Designing an antibody against a Halorubrum PadR domain

A surface that mixes exposed leucines with acidic and basic side chains poses a chemical problem: a binder must cover the nonpolar parts without stranding a charge or a backbone polar group away from water. This was the problem set for an antibody Fv by a Halorubrum protein containing a PadR transcription regulator N-terminal domain. Every structure and outcome here is a model prediction, not an experimental result.

Target sequence: MSSDSTTPTTDPETHRIRHTDLTMFQIDILAVCARLEASLGEVKGLAIKDGLEDVIGKPVNHGRLYPNLDELATKGLIEKGKIDDRSNSYRVTQEGFRVLDERRDHIARAIDGGA

Starting antibody: VH: EVKLLESGPGLVAPSESLSITCTISGFSLSKYQISWIRQPPGKGLEWLGVIYTDGEAYFNSLFKSRLSITRDNSKSQVFLEMDSLQTDDTAMYYCAKKNLAFGFAYWGQGTSVTVSS VL: EIVMTQSPKFMSTSIGDRVNITCKATQNIMDAVTWYQQKPGQSPQALIFLADDRFTGVPARFTGSGSGTDFTLTINNVKSEDLADYFCLQSLEVPYTFGSGTKLEIK

A model of the two together, with the target as the first chain:
């Protein structure tokens, strides 16, 4: 399987986030957020929490989730927007999708025996 | 169309056990959590517990020692078991599906359980 | 456990009136509140999710507001079909908890 990615060229000295720089929980956040964007339009943190619980099969504590959303936003992998003064929306950035693609390719390469 | 349907015994003698089945259609049970909620006559709603997709269940602490929740994804069914029923366990029993940030958006019609000798 | 304190317990009102029902949470639950209507003999039906968003098909005269710990369901221009019990639910953390309910009667 080939991937048709238009990944930008590396900046001269900036460290680029690798999928291995993220915890598995953070990768799951990106994947769930990306999936929910198509069905909900605006994705709130509570929707991500509930989506994660359905995928992971266990309760997800909001005190664990929101600091990880903030870390992903600081890393430029998720864009944190405001719906109003009290509510935030989330969307996966182009860089966030690049990291997800990197993770997908890594797993696919292992499963396919390096094909 | 998402549907949930409860089926239970109707009448239970005191000190006996309750078994209720929630049969679902319109979604893949394997992908979603299901909660049980009850409502004693003329009273409010009491959340009893939830079963997650990994098969682990979590319970309201008031009922924890008496409850068991299990699932059979191949039959699209979730099961509530409650031990040592007393007359104050008389209630309408519901299963409900939580849908993302929407709370319990889908409820069964409920099944009435009366605990009486 | 997060306790939802709902008020009033009972309310009698006239057609055309405006009704406010409140829920207070014992801790910050952001906007993780869902409001339900339960007509006699029926299962609860969801009205409002995420504190202020209406479910599809719910009349615009039902509005929700609030965030954090204080939440309000407002029914504008009350109609005879609004005779029901109303409940709030917090769904941030297990155990999920309901408010005690408000019985709305129409004069």
């Amino acid at each position: 399987m080939s991937s048709d990615s238009t990944t930008p060229t590396t900046d001269p000295e900036t460290h680029r986030i690798r999928h291995t720089d993220l915890t598995m929980f953070q990768i799951d956040i990106l994947a769930v957020c990306a999936r929910l964007e198509a069905s909900l339009g605006e994705v709130k943190g509570l929707a991500i929490k509930d989506g994660l619980e359905d995928v992971i099969g266990k309760p997800v504590n909001h005190g664990r989730l929101y600091p990880n959303l903030d870390e992903l936003a600081t890393k430029g992998l998720i864009e944190k927007g405001k719906i109003d003064d009290r509510s935030n929306s989330y969307r996966v950035t182009q860089e966030g999708f690049r990291v997800l693609d990197e993770r997908r390719d890594h797993i696919a390469r292992a499963i396919d025996g390096g094909a | 169309e998402v549907k949930l349907l409860e089926s239970g015994p109707g009448l239970v003698a005191p000190s006996e056990s309750l078994s209720i089945t929630c049969t679902i259609s319109g979604f893949s049970l394997s992908k979603y959590q299901i909660s049980w909620i009850r409502q004693p006559p003329g009273k409010g709603l009491e959340w009893l517990g939830v079963i997650y997709t990994d098969g682990e269940a979590y319970f309201n602490s008031l009922f924890k020692s008496r409850l068991s929740i299990t699932r059979d994804n191949s039959k699209s069914q979730v099961f509530l078991e409650m031990d040592s029923l007393q007359t104050d366990d008389t209630a309408m029993y519901y299963c409900a599906k939580k849908n993302l940030a929407f709370g319990f958006a889908y409820w069964g019609q409920g099944t009435s359980v009366t605990v009486s000798s | 456990e997060i306790v939802m304190t709902q008020s009033p317990k009972f309310m009698s009102t006239s057609i055309g009136d405006r009704v406010n029902i409140t829920c207070k949470a014992t801790q910050n639950i952001m906007d993780a509140v869902t409001w339900y209507q339960q007509k006699p003999g029926q299962s609860p039906q969801a009205l409002i999710f995420l504190a202020d968003d209406r479910f599809t098909g719910v009349p615009a005269r039902f509005t929700g507001s609030g965030s954090g710990t204080d939440f309000t369901l407002t029914i504008n221009n009350v109609k005879s079909e609004d005779l029901a019990d109303y409940f709030c639910l917090q769904s941030l953390e297990v155990p999920y908890t309901f408010g005690s309910g408000t019985k709305l009667e129409i004069k």

Numbering is sequential along each chain. A script chose the edits, building each variant from the current lead, which at first was the starting antibody.

1. Heavy-chain Y52R with light-chain D31R, L50I and E93D was predicted to bind far more loosely than the current lead. Heavy-chain Y52 had lain against target E53, G57, K58 and P59, and light-chain D31 had formed a salt bridge with target K44. The variant found no reliable binding mode. Placing arginines near target lysines may have hurt, but no edit could be blamed individually.

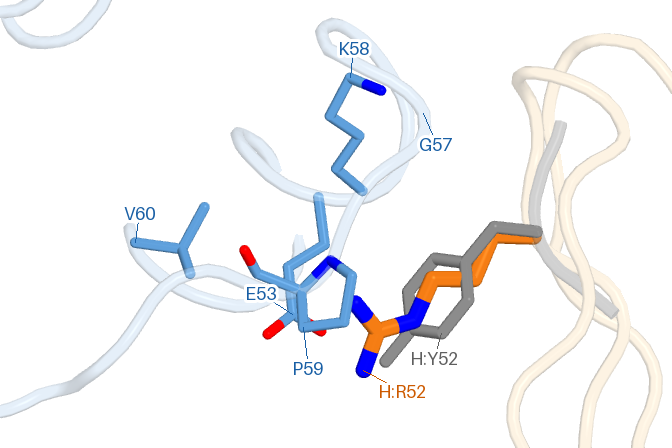
Heavy-chain Y52R overlaid on the earlier pose near target E53, G57, K58 and P59, with the old side chain gray, the new one orange and target residues blue. These views use one predicted model apiece and draw its polar contacts as dashes; the description keeps to bonds found in a majority of the models.

2. Light-chain M30D was computed to be negative for binding. Methionine had rested against target H62 and Y66. Aspartate hydrogen-bonded to H62 but gave up Y66, and light-chain E93 lost its bond to the H62 side chain. The new polar contact apparently did not repay those losses.

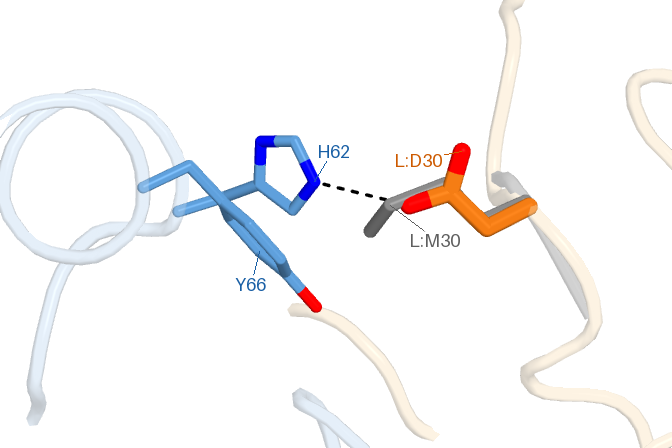
Light-chain M30D beside target H62 and Y66.

3. Light-chain E93S looked like a large step backward in the prediction. Glutamate had touched target N61 and hydrogen-bonded to both the backbone and side chain of H62. With serine, the model could not place the antibody with confidence, suggesting that this spot needed a carboxylate's reach or charge.

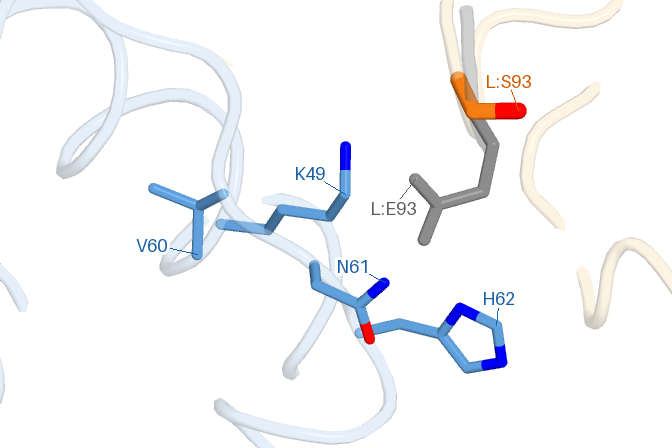
Light-chain E93S near target N61 and H62.

4. The predicted effect of light-chain A32Y on affinity was strongly detrimental. Alanine had only grazed target L46, and tyrosine yielded no dependable complex. A lightly contacting residue need not have space around it, and the ring probably did not fit.

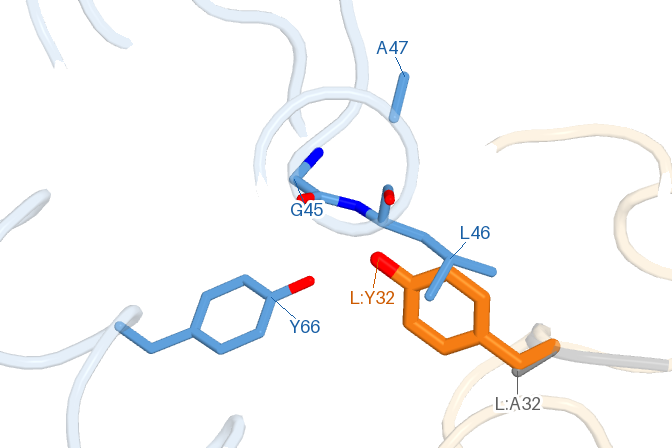
Light-chain A32Y overlaid on the earlier pose near target G45, L46, A47 and Y66.

5. Heavy-chain F102M was predicted to bind more tightly and became the current lead. Neither side chain touched the target consistently, although light-chain L92 gained contact with target K49. The contacts did not explain the gain, which may have come indirectly from the way the heavy-chain loop settled.

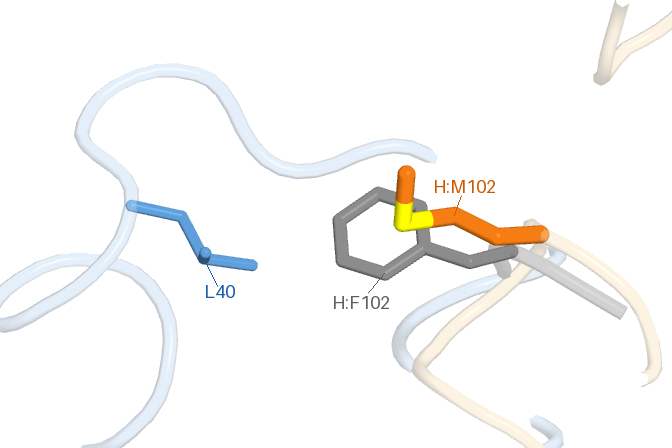
Heavy-chain F102M with target L40.

6. Light-chain L50Y came out as strongly negative for computed binding. Leucine had nestled against target K44 and L46, whereas tyrosine left the binding mode uncertain. A long, rigid aromatic side chain was plausibly too much for this space.

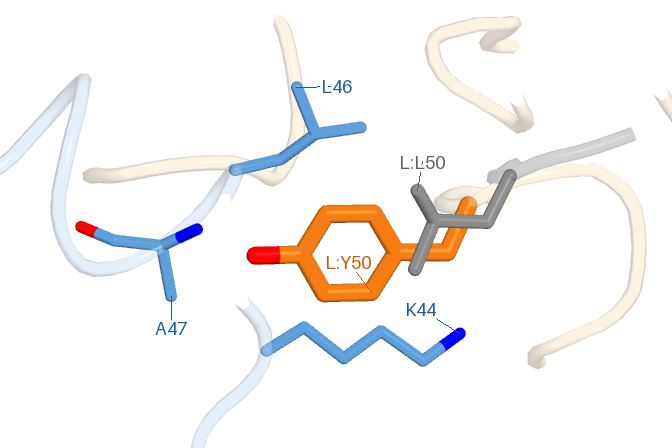
Light-chain L50Y near target K44, L46 and A47.

7. Light-chain D53R looked like a wash in the model and was not kept. Aspartate had paired with target K44. Arginine sat near that like charge but formed a salt bridge with target E42, while light-chain D31 picked up K44. Having alternative partners nearby probably cushioned the charge reversal.

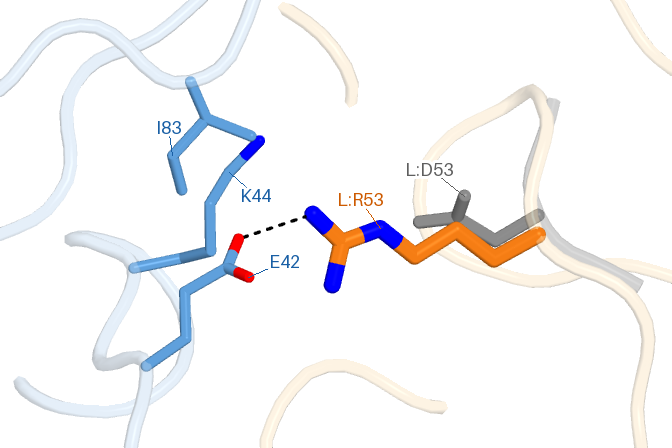
Light-chain D53R with target E42, K44 and I83.

8. The expected effect on affinity of heavy-chain D54I with light-chain M30W, L50F and L92F was severely detrimental. Heavy-chain I54 stayed against target G57 but could not pair with K58. In the light chain, W30 left target H62 and Y66 and merely brushed R86, F50 kept K44 but lost L46, and F92 reached L46. Light-chain E93 also lost its hydrogen bonds to H62. The added rings may have disturbed the fit, though their effects were not separable.

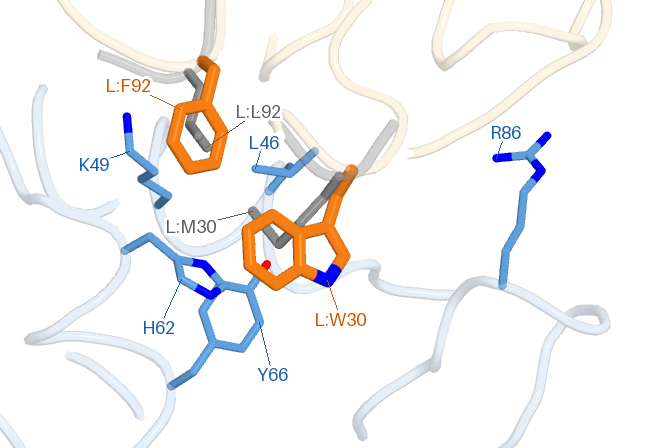
Light-chain L92F and M30W among target L46, K49, H62, Y66 and R86.

9. Heavy-chain Y58E was predicted to leave the binder much looser. Tyrosine had lain against target P59, and glutamate gave no trustworthy pose. Aromatic faces stack well on proline rings, and a carboxylate was presumably a poor substitute, even with target K58 nearby.

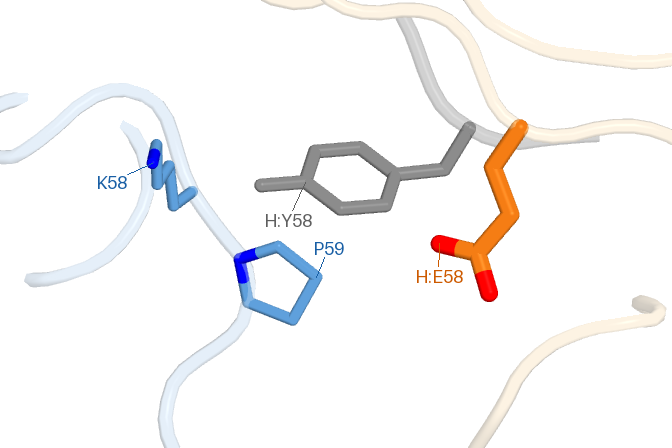
Heavy-chain Y58E beside target K58 and P59.

10. Computed binding fell sharply with heavy-chain K98Y. Lysine had formed a salt bridge with target D50, on a helix that also presents E53 and D54. No convincing complex emerged with tyrosine, which probably reflected the loss of a positive charge facing this acidic stretch, the ring's bulk, or both.

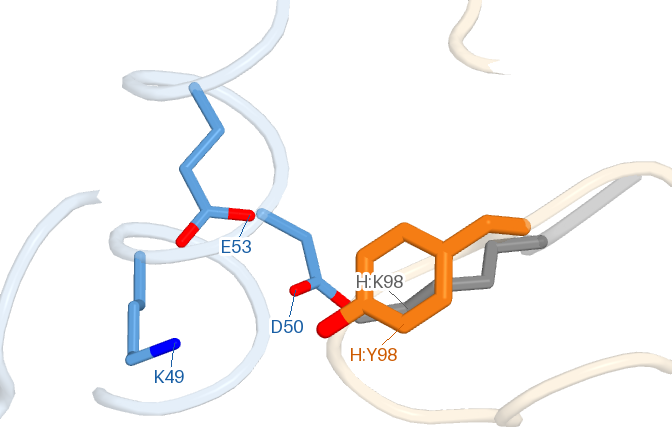
Heavy-chain K98Y overlaid on the earlier pose near target K49, D50 and E53.

11. Heavy-chain Q33Y looked like a major setback for predicted binding. Glutamine had hydrogen-bonded to target E53 in the starting antibody, but only skimmed E53 and D54 in the current lead. Tyrosine left the model without a settled pose. So slight a contact hardly explained this, and crowding against the helix was one possibility.

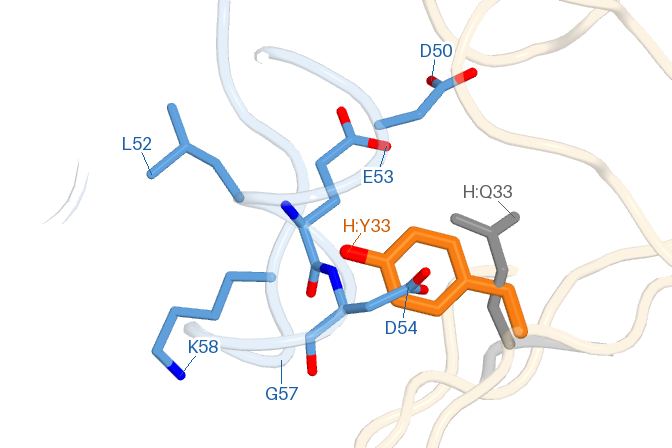
Heavy-chain Q33Y overlaid on the earlier pose near target D50, E53 and D54.

12. Heavy-chain D54N had a beneficial predicted effect on affinity and became the current lead. Aspartate had touched target G57 and formed a salt bridge with K58. Asparagine gave up the bridge, stayed against G57 and hydrogen-bonded to its backbone. An amide can donate a hydrogen bond where a carboxylate cannot, and that may have been worth more than an ion pair with a flexible lysine.

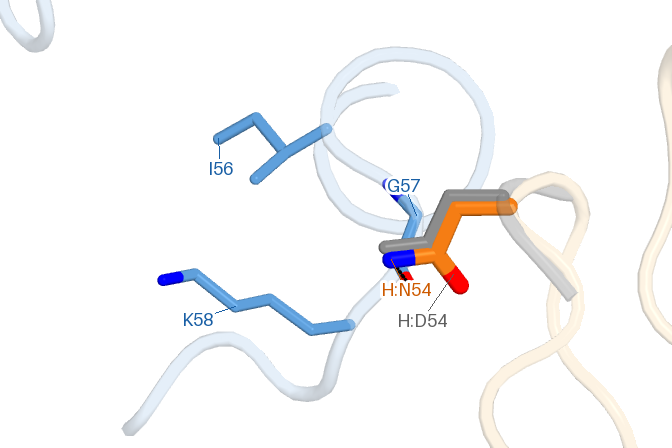
Heavy-chain D54N beside target I56, G57 and K58.

13. Heavy-chain L100Q was modelled as binding more loosely than the current lead. Leucine had covered target L36, A47 and D50, of which glutamine kept only L36. Farther away, light-chain A32 lost target L46 and light-chain E93 lost part of its hold on H62. A polar amide seemed a poor match for this largely nonpolar patch.

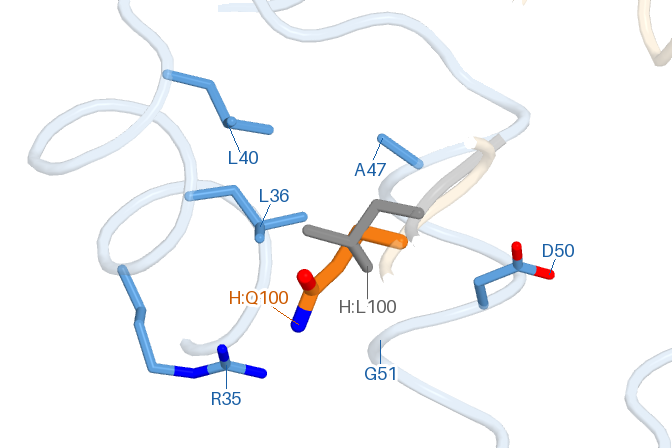
Heavy-chain L100Q near target L36, A47 and D50.

14. Heavy-chain L100F and A101G with light-chain L50P and E93D were computed to be positive for binding, and all were carried into the current lead. Heavy-chain F100 kept leucine's partners and added target G51. Heavy-chain G101 gave up alanine's contact with target L46 and A47 but kept the backbone hydrogen bond to D50. Light-chain P50 stayed against target L46 and made a backbone hydrogen bond to K44, while light-chain D93 held target H62 and added a hydrogen bond to N61. Elsewhere, light-chain G66 gained a backbone bond to target R86, and light-chain M30 lost H62. The smaller side chains may have allowed a closer fit, but the credit belonged to the set.

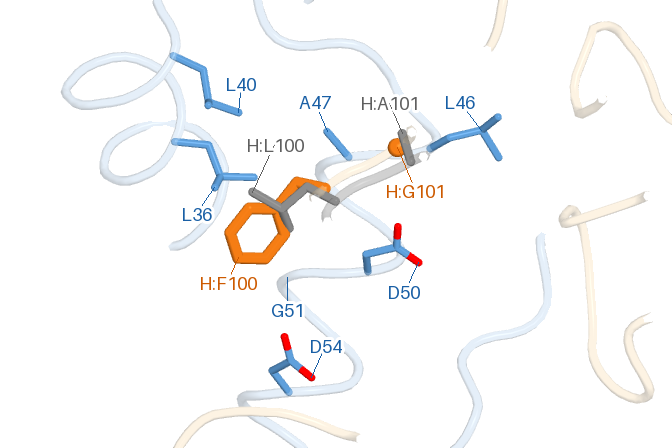
Heavy-chain L100F and A101G among target L36, L46, A47, D50 and G51.

15. Heavy-chain Y52V, T53N, F100H and G101A together looked like a steep decline in predicted binding, and no credible pose remained. Valine removed the ring spanning target E53 and G57 to P59, and asparagine replaced a threonine bonded to the backbone of target D54. Histidine brought polarity to the patch around target L36, and alanine restored a methyl group. Any of these might have contributed.

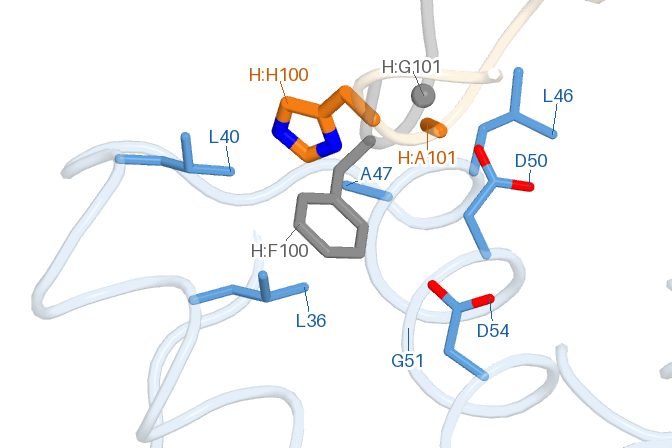
Heavy-chain F100H and G101A overlaid on the earlier pose near target L36, A47, D50 and G51.

16. No effect on affinity was expected from light-chain D53E, and the current lead stayed as it was. Both acids formed a salt bridge with target K44, whose flexible side chain presumably absorbed the extra length.

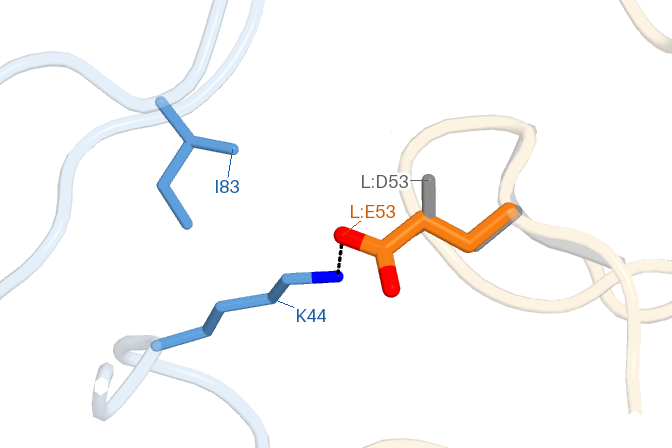
Light-chain D53E with target K44 and I83.

17. Heavy-chain Y58D and N99T with light-chain P50R and L92I gave a far looser predicted binder. Heavy-chain D58 scarcely reached target P59. Light-chain R50 lost proline's contact with target L46 and its backbone bond to K44, and brought a positive charge close to that lysine. Heavy-chain T99 and light-chain I92 behaved much like their predecessors, but heavy-chain F100 slipped off target A47 and D50. Y58D and P50R were the likelier causes, though neither was tested alone.

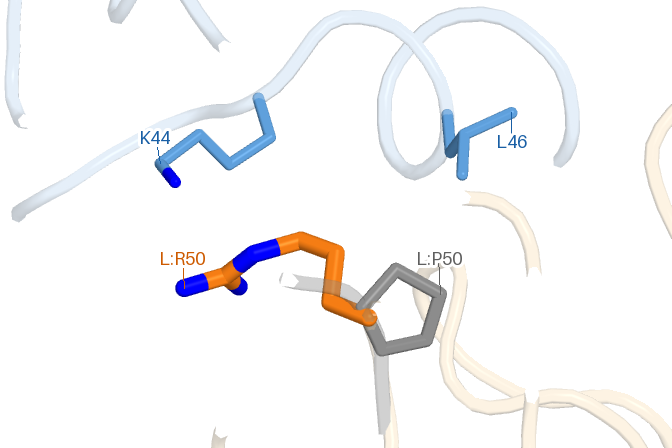
Light-chain P50R beside target K44 and L46.

The best design overall was variant 14, which carried heavy-chain D54N, L100F, A101G and F102M with light-chain L50P and E93D. It was predicted to bind far better than the starting antibody, through a confidently modelled interface.

Final antibody: VH: EVKLLESGPGLVAPSESLSITCTISGFSLSKYQISWIRQPPGKGLEWLGVIYTNGEAYFNSLFKSRLSITRDNSKSQVFLEMDSLQTDDTAMYYCAKKNFGMGFAYWGQGTSVTVSS VL: EIVMTQSPKFMSTSIGDRVNITCKATQNIMDAVTWYQQKPGQSPQALIFPADDRFTGVPARFTGSGSGTDFTLTINNVKSEDLADYFCLQSLDVPYTFGSGTKLEIK

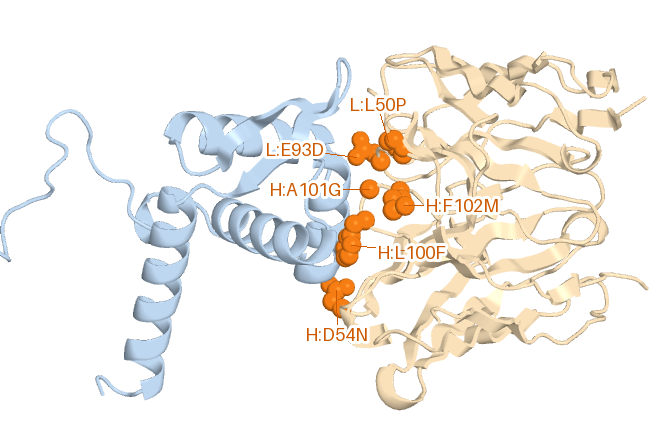
The final complex, with the target pale blue, the binder pale orange and side chains that differ from the start as orange spheres.

On the heavy chain, the predictions favored a large nonpolar residue at 100 over target L36, A47 and G51, lysine at 98 facing target D50, and tyrosines at 52 and 58 around target P59. They also favored asparagine at 54 for the backbone of target G57, and methionine at 102 for reasons that stayed unclear. On the light chain, they favored a carboxylate at 93 for target N61 and H62, methionine at 30 against target Y66, and compact nonpolar residues at 32 and 50 beside target L46. Light-chain 53 tolerated either charge.

The predictions argued against tyrosine at light-chain 32 or 50 and heavy-chain 33 or 98, acids at heavy-chain 58 or light-chain 30, glutamine at heavy-chain 100, and serine at light-chain 93. Overall, they favored snug nonpolar contact and hydrogen bonds to the target's backbone, with acids placed toward target H62 and a base toward target D50.